# Editing a nanobody against a bacterial UspA domain-containing protein

Target, a UspA domain-containing protein: MFPCSEGGRTMYKKILFCTCLTEYCEHVFQFSLNMARENGARLWIYHGLGRLNMAQDETEEEIRKAEARVIDAYVDTMKGEGFDNYSINVSDGDVVSEIVKLARNADVDLIIMGTGTTVPMQAGEDVRVGPLGSVTMDTLLWSPCPVLVIPPALVPGLTRR

Starting nanobody (both chains are numbered sequentially): QVQLVESGGGLVQAGDSLRLSCAASGRLSSSTTVAWFRQAPGKEREFVAAINWSGGDTYYADSVRGRFTISKDNAKNTVNLRMNSLKSEDTAIYYCAASLWYFPNGYDPPEDYFYWGQGTQVTVSS

Computed backbone of the complex, before any changes:
């Protein structure tokens, strides 16, 4: 079934924002929040730590630290704007597998993420946008729902620095 | 994969106490929220209590606040519900449920919980 024929109703009620906790992802967050508010949608926020090579108790401490960073980055903003329809997950492990699992479990309608391609350049070079990052590329292949990628070109000043 | 198994249900008299336990057989991440729901005959499933795994924040339905206590045991990978001052209206099947999400605003409705136990019967006679 293709959604073009569903006219008159909002399709995106369960939105998953995958964040890298960078300045770039702050702009991706604002896009995600605006869309969630406009559609009356629930906003699910995920940050993946990737595979950690450390003991289990150290891994859980890293997850707690990153959870605090996600709360610090986004939750105070959402509370200040009166938006309370959100949930958060931070985990270790294969990031793409975690994104796909979370999207399936919550029956997510839309994943919003960045390109994952703004990399530090050698000193003296302009910041470049490389090819899609492996997480974004693989999420596009395995996602159970549409994926909206917010390009760096939409972020003021990022691609011209 | 998380599998949840409840235990501790039974028949008690009003005013008695009971302790329910929910054992998880899979990894619970720090973002996991575990909750108890209950369903009386002919009624919709209702929230009882929840605990966020990472911070240990707890949430209670108004009907049980002050009487029920939810807690976790990381070593045993269990969540417990101590039910004091039981009333006949507490009679229900009690379900343990888990989500992979941290809910900073409290608990969410049953459809946001993705892993469920089979339920354990609690019957409170007058």
């Amino acid at each position: 079934m293709f959604p073009c024929s569903e006219g008159g109703r909002t399709m995106y009620k369960k939105i998953l924002f995958c964040t890298c906790l960078t300045e770039y992802c702050e702009h991706v967050f604002q896009f995600s929040l605006n869309m969630a508010r406009e559609n009356g949608a629930r906003l699910w926020i995920y940050h993946g730590l990737g595979r950690l090579n450390m003991a289990q108790d150290e891994t859980e401490e890293e997850i707690r630290k990153a959870e605090a960073r996600v709360i610090d980055a986004y939750v105070d903003t959402m509370k200040g704007e009166g938006f309370d329809n959100y949930s958060i997950n931070v985990s270790d492990g294969d990031v793409v597998s975690e994104i796909v699992k979370l999207a399936r479990n919550a029956d997510v309608d839309l994943i919003i993420m960045g390109t994952g391609t703004t990399v530090p350049m050698q000193a003296g070079e302009d910041v470049r946008v490389g090819p899609l990052g492996s997480v974004t590329m693989d999420t596009l292949l395995w996602s159970p729902c549409p994926v909206l990628v917010i390009p760096p070109a939409l972020v003021p000043g990022l691609t011209r620095r | 994969q998380v599998q949840l198994v409840e235990s501790g249900g039974g028949l008690v008299q009003a005013g008695d106490s009971l302790r329910l336990s929910c054992a998880a057989s899979g990894r619970l991440s720090s973002s996991t929220t575990v909750a108890w729901f209950r369903q009386a005959p002919g009624k919709e499933r209702e929230f009882v209590a929840a605990i966020n795994w990472s911070g240990g924040d707890t949430y209670y339905a108004d009907s049980v606040r002050g009487r029920f206590t939810i807690s976790k045991d990381n070593a045993k990978n269990t969540v417990n519900l101590r039910m004091n001052s039981l009333k006949s209206e507490d009679t229900a099947i009690y379900y343990c449920a888990a989500s992979l999400w941290y809910f900073p605003n409290g608990y969410d409705p049953p459809e946001d919980y993705f892993y469920w136990g089979q339920g354990t019967q609690v019957t409170v006679s007058s």

All structures and binding effects here are computed predictions; none are measured.

## Round 1: Tyr102Trp, Asn105Ile, Asp108Phe

In the binder's CDR3, Tyr102 pairs backbones with target Ile88, Asn105 hydrogen-bonds to target Tyr86, and Asp108 forms a salt bridge with target Arg42. What happens when all three become more hydrophobic?

Result: Predicted binding is weaker, and no reliable pose emerges. Giving up polar partners for Tyr86 and Arg42 may contribute.

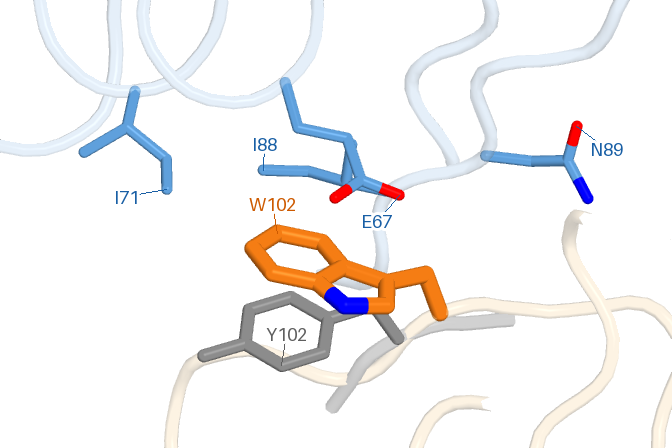
Tyr102Trp near target Glu67, Ile71, Ile88 and Asn89, with the old side chain gray, the new one orange and target residues blue. Each close-up shows one of several predicted models, with close polar atoms joined by dashes; the discussion ignores those that don't recur across predictions.

## Round 2: Gly55Asp

Gly55, in CDR2, has no steady contact with the target. How does an acid fare here?

Result: The variant ranks lower and cannot be placed with confidence. Contacts do not explain this; the loop may need glycine's flexibility.

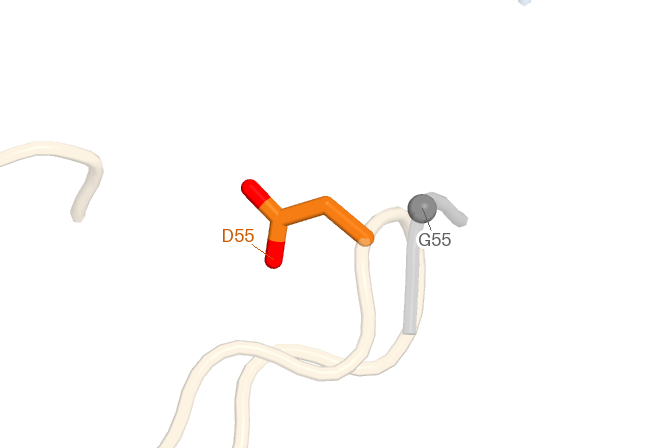
Gly55Asp, with no target residue close enough to draw.

## Round 3: Ser31Glu, Asp112Glu, Phe114Trp

CDR1's Ser31 hydrogen-bonds to target Glu67 and the Val90 backbone. In CDR3, Asp112 pairs with target Arg42, and Phe114 rests on target Asn105 and Ala106. What do larger side chains do?

Result: This is a poorer predicted binder, with an uncertain pose. Glu31 could repel target Glu67, though no edit is isolated.

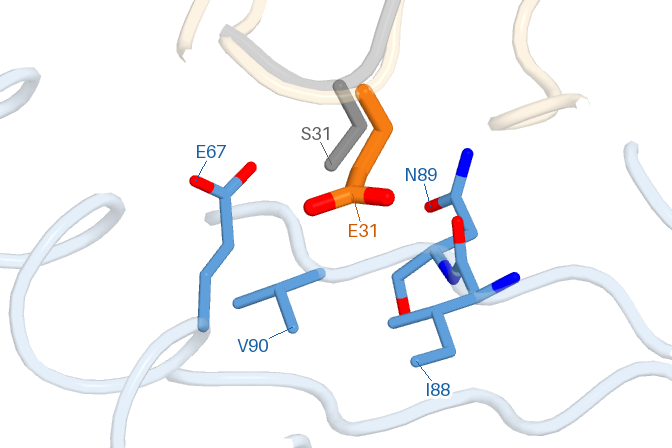
Ser31Glu beside target Glu67, Ile88, Asn89 and Val90.

## Round 4: Leu100Asp, Asn105Ser, Asp112Asn

CDR3's Leu100 lies against the target helix at Lys101, Leu102 and Asn105. Binder Asn105 bonds to target Tyr86, and Asp112 to target Arg42. How does reshuffling charge and polarity play out?

Result: Predicted binding is much stronger, and all three edits are kept. Asp100 retains a backbone bond to target Asn89 and hydrogen-bonds to target Asn105. Ser105 grazes target Asp84 and Tyr86, Asn112 packs on target Trp44, and binder Arg27 gains a salt bridge with Glu60. An acid may suit the polar helix surface, but the credit is shared.

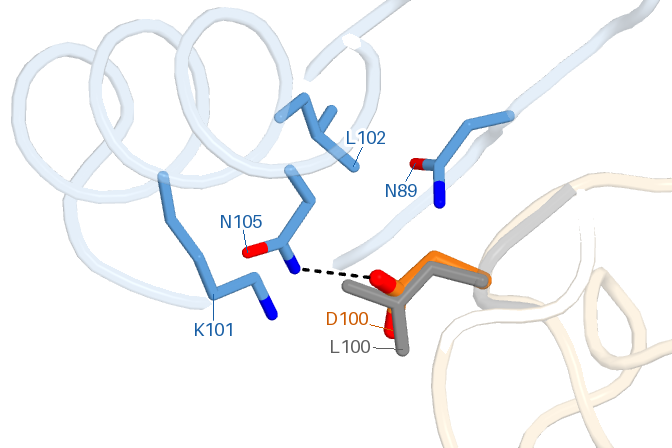
Leu100Asp among target Asn89, Lys101, Leu102 and Asn105.

## Round 5: Arg27Phe, Ser30Asn, Ser31Glu

In CDR1, Arg27 bridges target Glu60 and Asp92, Ser30's backbone bonds to Glu60, and Ser31 bonds to the Val90 backbone. What follows from making this loop more negative?

Result: The design ranks far lower, without a dependable pose. Removing a cation and adding an acid probably suits this acidic patch poorly.

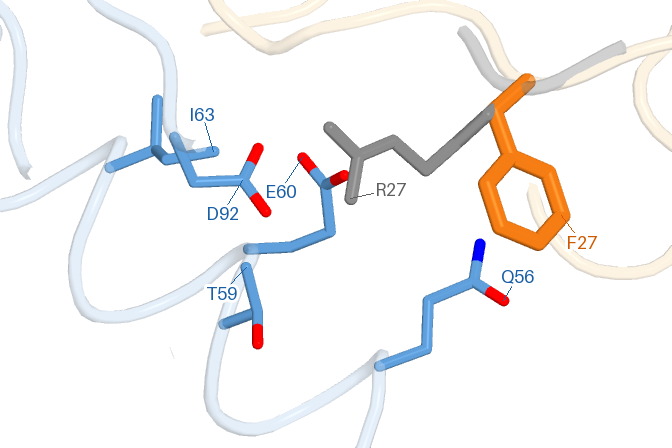
Arg27Phe, overlaid on the earlier design's pose, near target Gln56, Glu60 and Asp92.

## Round 6: Leu28Ile, Ser29Arg, Asn112Arg

CDR1's Leu28 and Ser29 only brush target Glu60, while CDR3's Asn112 sits on target Trp44. What do an isoleucine and two arginines bring?

Result: Predicted binding is much weaker, and the pose is unresolved. Arg112 might repel target Arg42, or CDR1 might change shape.

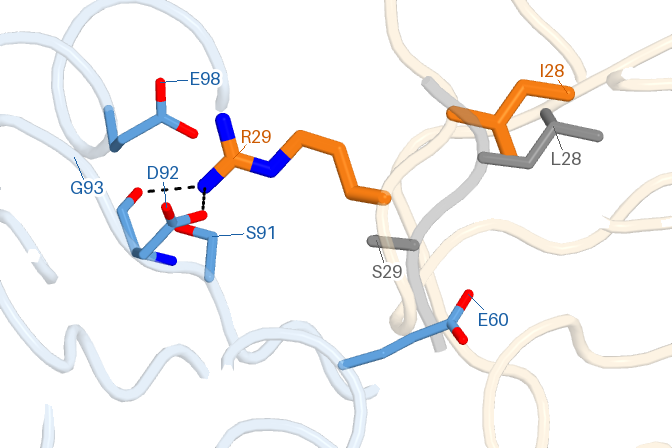
Ser29Arg and Leu28Ile near target Glu60, Asp92 and Glu98.

## Round 7: Ser31Arg, Asp108Tyr, Phe114Met

Binder Ser31 nestles against target Asn89 and Val90, Asp108 pairs with target Arg42, and Phe114 covers target Asn105 and Ala106. How does replacing all three turn out?

Result: A far poorer predicted binder emerges, with no trustworthy pose. Arginine may be too bulky at 31, and Tyr108 cannot form a salt bridge.

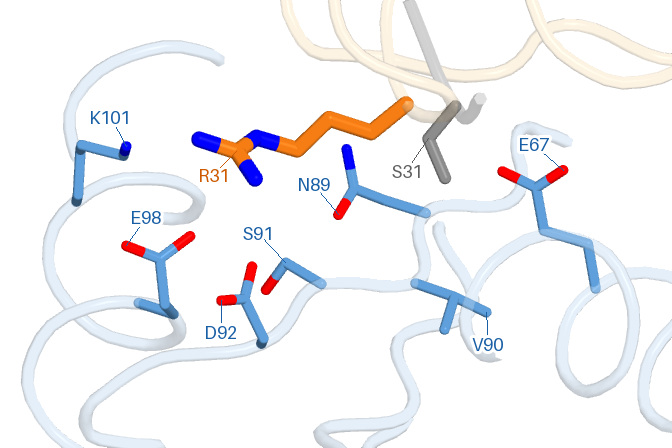
Ser31Arg near target Glu67, Asn89, Val90 and Asp92.

## Round 8: Phe103Leu

CDR3's Phe103 packs against Ser87 on a target strand. What does a smaller hydrophobic side chain do?

Result: The variant ranks lower. Leu103 only skims target Arg42 and Ser87, so reduced packing may matter in this setting.

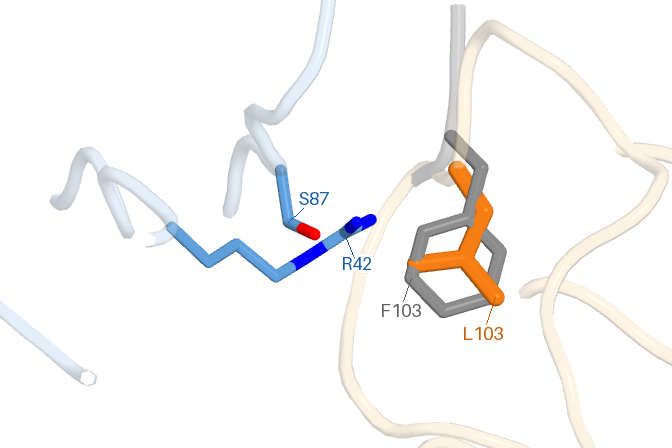
Phe103Leu beside target Arg42 and Ser87.

## Round 9: Asp100Asn, Asn112Tyr, Phe114Gly

In CDR3, Asp100 bonds to target Asn89 and Asn105, Asn112 meets target Trp44, and Phe114 meets target Asn105 and Ala106. What if the charge goes and the aromatic ring changes position?

Result: Predicted binding becomes much weaker, and placement is unreliable. Losing both the acid near target Lys101 and the packing at 114 could explain it.

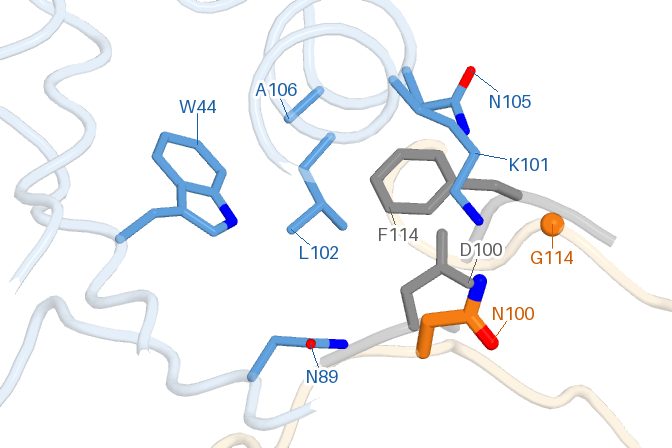
Asp100Asn and Phe114Gly near target Trp44, Lys101, Asn105 and Ala106.

## Round 10: Ser31Thr, Pro104Gly, Pro110Leu

Binder Ser31 bonds to the target's Val90 backbone. In CDR3, Pro104 packs on target Tyr86, while Pro110 makes no steady contact. What comes of adding a methyl group and replacing two prolines?

Result: This design ranks far lower. Thr31 packs on target Glu67, Ile88 and Asn89 but lacks the Val90 bond. Gly104 pairs backbones with Tyr86, and Leu110 finds no steady partner. A floppier CDR3 may outweigh the new backbone bond.

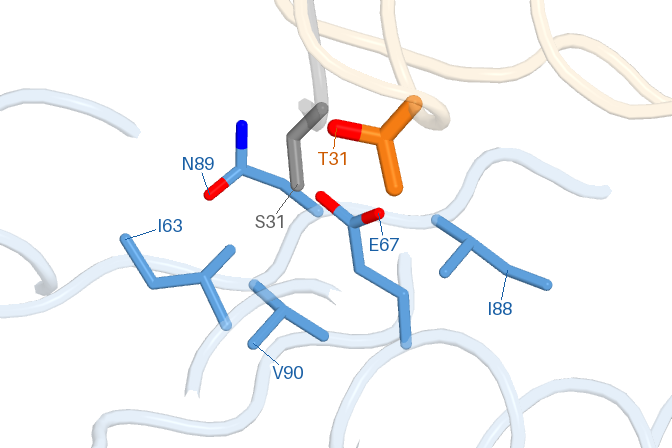
Ser31Thr among target Glu67, Ile88, Asn89 and Val90.

## Round 11: Asn52Arg, Phe103Leu, Pro109Ala

CDR2's Asn52 and CDR3's Pro109 have no steady target contacts, and Phe103 rests on target Ser87. How does the leucine edit fare in this company?

Result: The combination is a much better predicted binder and becomes the best design so far. Arg52 forms a salt bridge with Glu67 on a target helix, Leu103 grazes target Arg42 and Ser87, and Ala109 has no steady contact. Binder Ser105 gains a backbone bond to Arg42 and Phe114 reaches Trp44, while the Ser54–Glu67 and Asp108–Arg42 links disappear. The new charge pair plausibly helps, but is not tested alone.

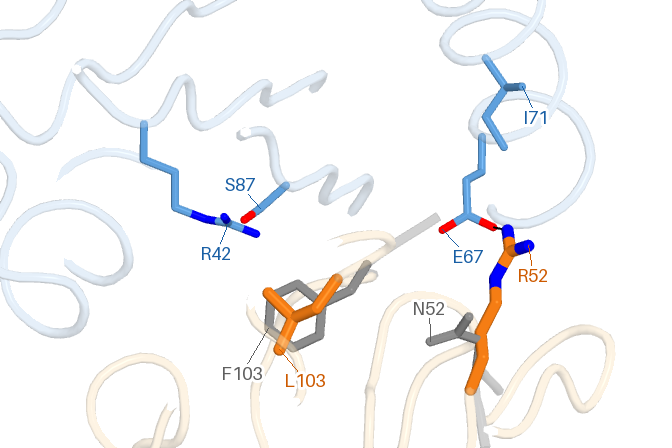
Phe103Leu and Asn52Arg with target Arg42, Glu67, Ile71 and Ser87.

## Round 12: Pro104Arg, Gly106Ala, Tyr115Phe

In CDR3, Pro104 lies on target Tyr86, Gly106 brushes target Arg42, and Tyr115 brushes target Asn105. What do a new charge, an added methyl and a removed hydroxyl do?

Result: Predicted binding is far weaker, with no convincing pose. Replacing proline and glycine may distort the turn.

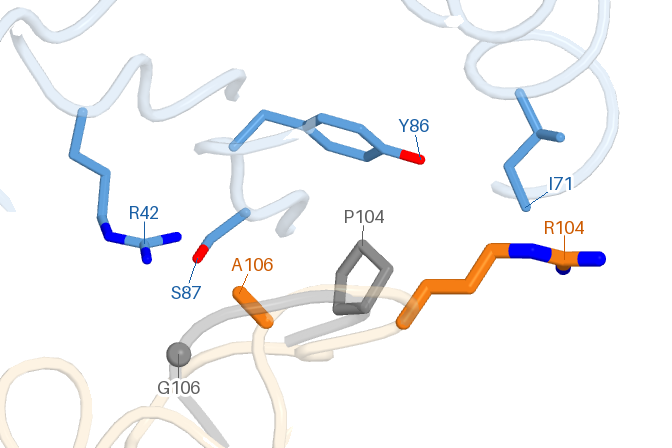
Pro104Arg and Gly106Ala near target Arg42, Tyr86 and Ser87.

## Round 13: Thr32Tyr

CDR1's Thr32 makes no steady contact with the target. What does a large aromatic side chain change?

Result: The variant ranks higher, and the edit carries forward. Tyr32 only grazes target Lys101. Binder Ser29 gains a hydrogen bond to target Glu60, while Asp100 loses its bond to target Asn105. The benefit may be indirect, through the positioning of CDR1.

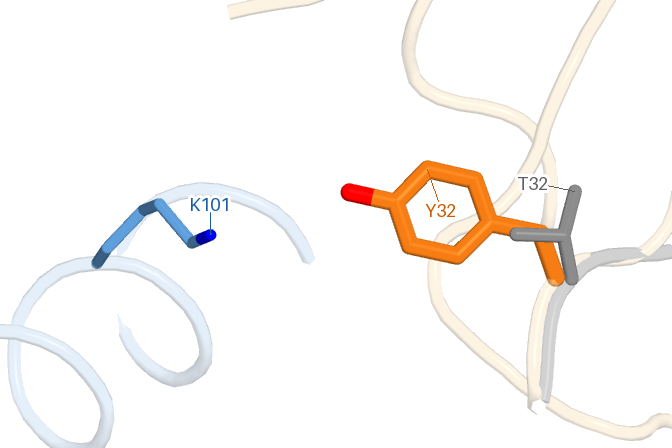
Thr32Tyr beside target Lys101.

## Round 14: Leu103Phe

Binder Leu103 lightly touches target Arg42 and Ser87. What happens when the original phenylalanine returns?

Result: It makes a poorer predicted binder. Phe103 packs on target Trp44 and Ser87, but binder Asn112 loses its Trp44 contact. Since round 8 favors phenylalanine, the preference here seems to depend on the surrounding edits.

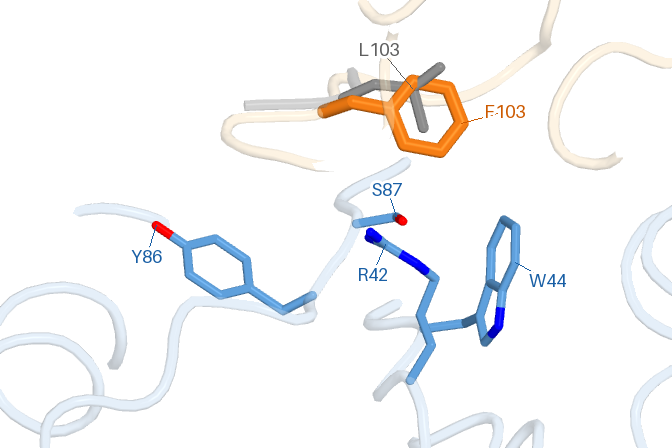
Leu103Phe among target Arg42, Trp44, Tyr86 and Ser87.

## Round 15: Arg27Gly, Arg52Tyr, Ser105Gly

Binder Arg27 bridges target Glu60 and Asp92, and Arg52 pairs with target Glu67. Binder Ser105 hydrogen-bonds to target Arg42 and the Asp84 backbone. What follows from replacing both arginines and the serine?

Result: The design ranks much lower. Gly27 has no steady contact, Tyr52 hydrogen-bonds to Glu67, and Gly105 keeps only the backbone bond to Arg42. Binder Ser29 and Ser30 also release Glu60. The loss of these charged and polar links probably adds up.

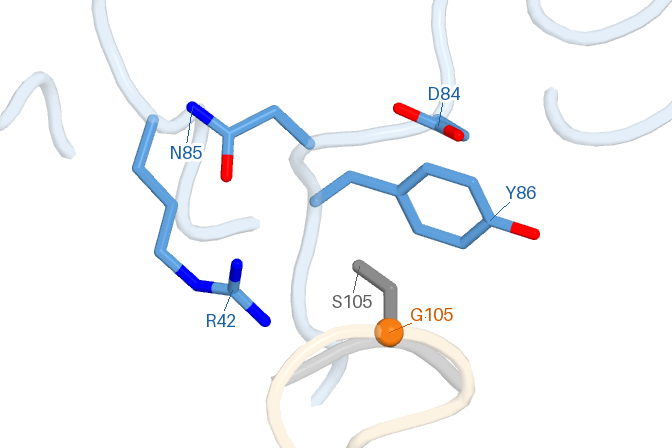
Ser105Gly near target Arg42, Asp84, Asn85 and Tyr86.

## Round 16: Phe114Lys

CDR3's Phe114 packs across target Trp44, Asn105 and Ala106. How does a flexible, charged side chain compare?

Result: Predicted binding is much weaker. Lys114 packs only on target Asn105. Binder Asp100 regains its bond to that residue, but the Ser29–Glu60 and Trp101–Ile45 contacts are lost. Lysine likely covers this largely nonpolar patch less well than a ring does.

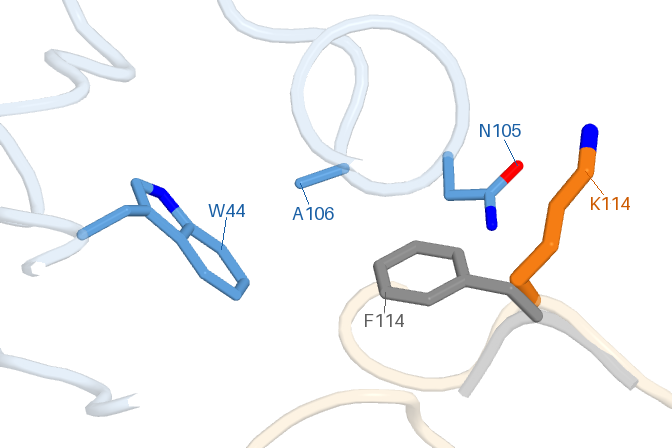
Phe114Lys against target Trp44, Asn105 and Ala106.

## Round 17: Ser29Tyr, Trp101Leu, Ser105Tyr

Binder Ser29 bonds to target Glu60, and Ser105 to target Arg42 and Asp84. CDR3's Trp101 fills a site lined by target Trp44, Ile45, Ser87, Ile88, Asn89 and Leu102. What if the serines grow and the tryptophan shrinks?

Result: The variant ranks far lower and has no credible pose. Leucine may underfill the site, while the tyrosines may crowd close polar contacts.

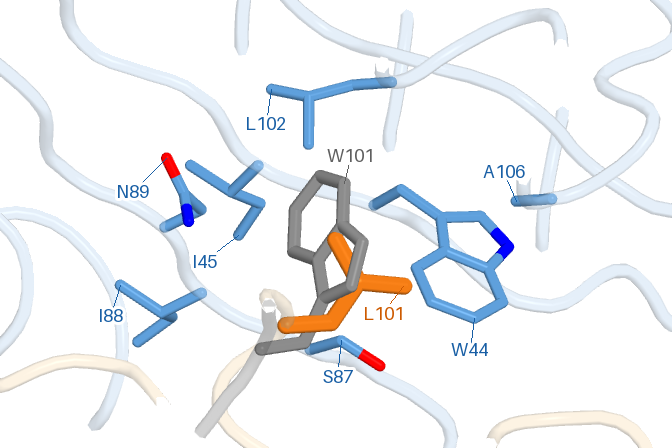
Trp101Leu, overlaid on the earlier design's pose, near target Trp44, Ile88, Asn89 and Leu102.

## The final design

The best design overall comes from round 13. It carries Thr32Tyr, Asn52Arg, Leu100Asp, Phe103Leu, Asn105Ser, Pro109Ala and Asp112Asn, and is a far better predicted binder than the start, with a confidently modelled interface.

Final sequence: QVQLVESGGGLVQAGDSLRLSCAASGRLSSSYTVAWFRQAPGKEREFVAAIRWSGGDTYYADSVRGRFTISKDNAKNTVNLRMNSLKSEDTAIYYCAASDWYLPSGYDAPENYFYWGQGTQVTVSS

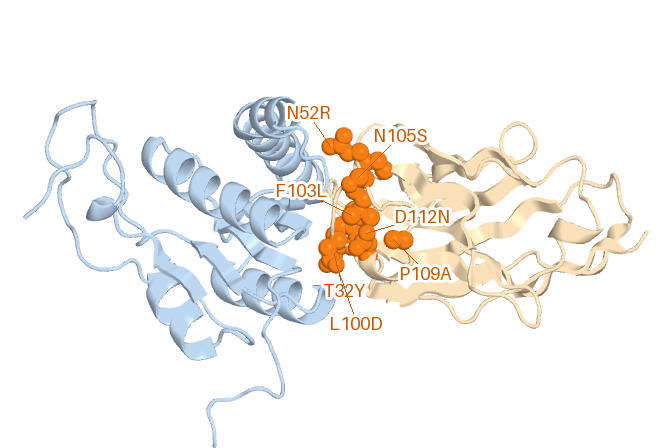
The final complex, with the target pale blue, the binder pale orange and side chains that differ from the start as orange spheres.

## What this target wants from a binder

The predictions favor an aromatic core in CDR3. Binder Trp101 sits between the target's strands and Leu102, Tyr102 pairs backbones with target Ile88, and Phe114 covers target Trp44 and Ala106. Pro104 and Asn112 add packing on target Tyr86 and Trp44, respectively.

Around that core, they favor matched charges: binder Arg27 for target Glu60 and Asp92, Arg52 for Glu67, and Asp100 for Lys101, a salt bridge in the final model. Small hydroxyl side chains at binder positions 29, 30, 31 and 105 supply hydrogen bonds. Tyrosine is favored over threonine at 32, while the choice between leucine and phenylalanine at 103 depends on context.

Single edits argue against lysine at 114 and aspartate at 55. Enlarging Ser31, removing the interface arginines, shrinking Trp101 and replacing Pro104 also look unfavorable, though less certainly, since each is tried only alongside other edits.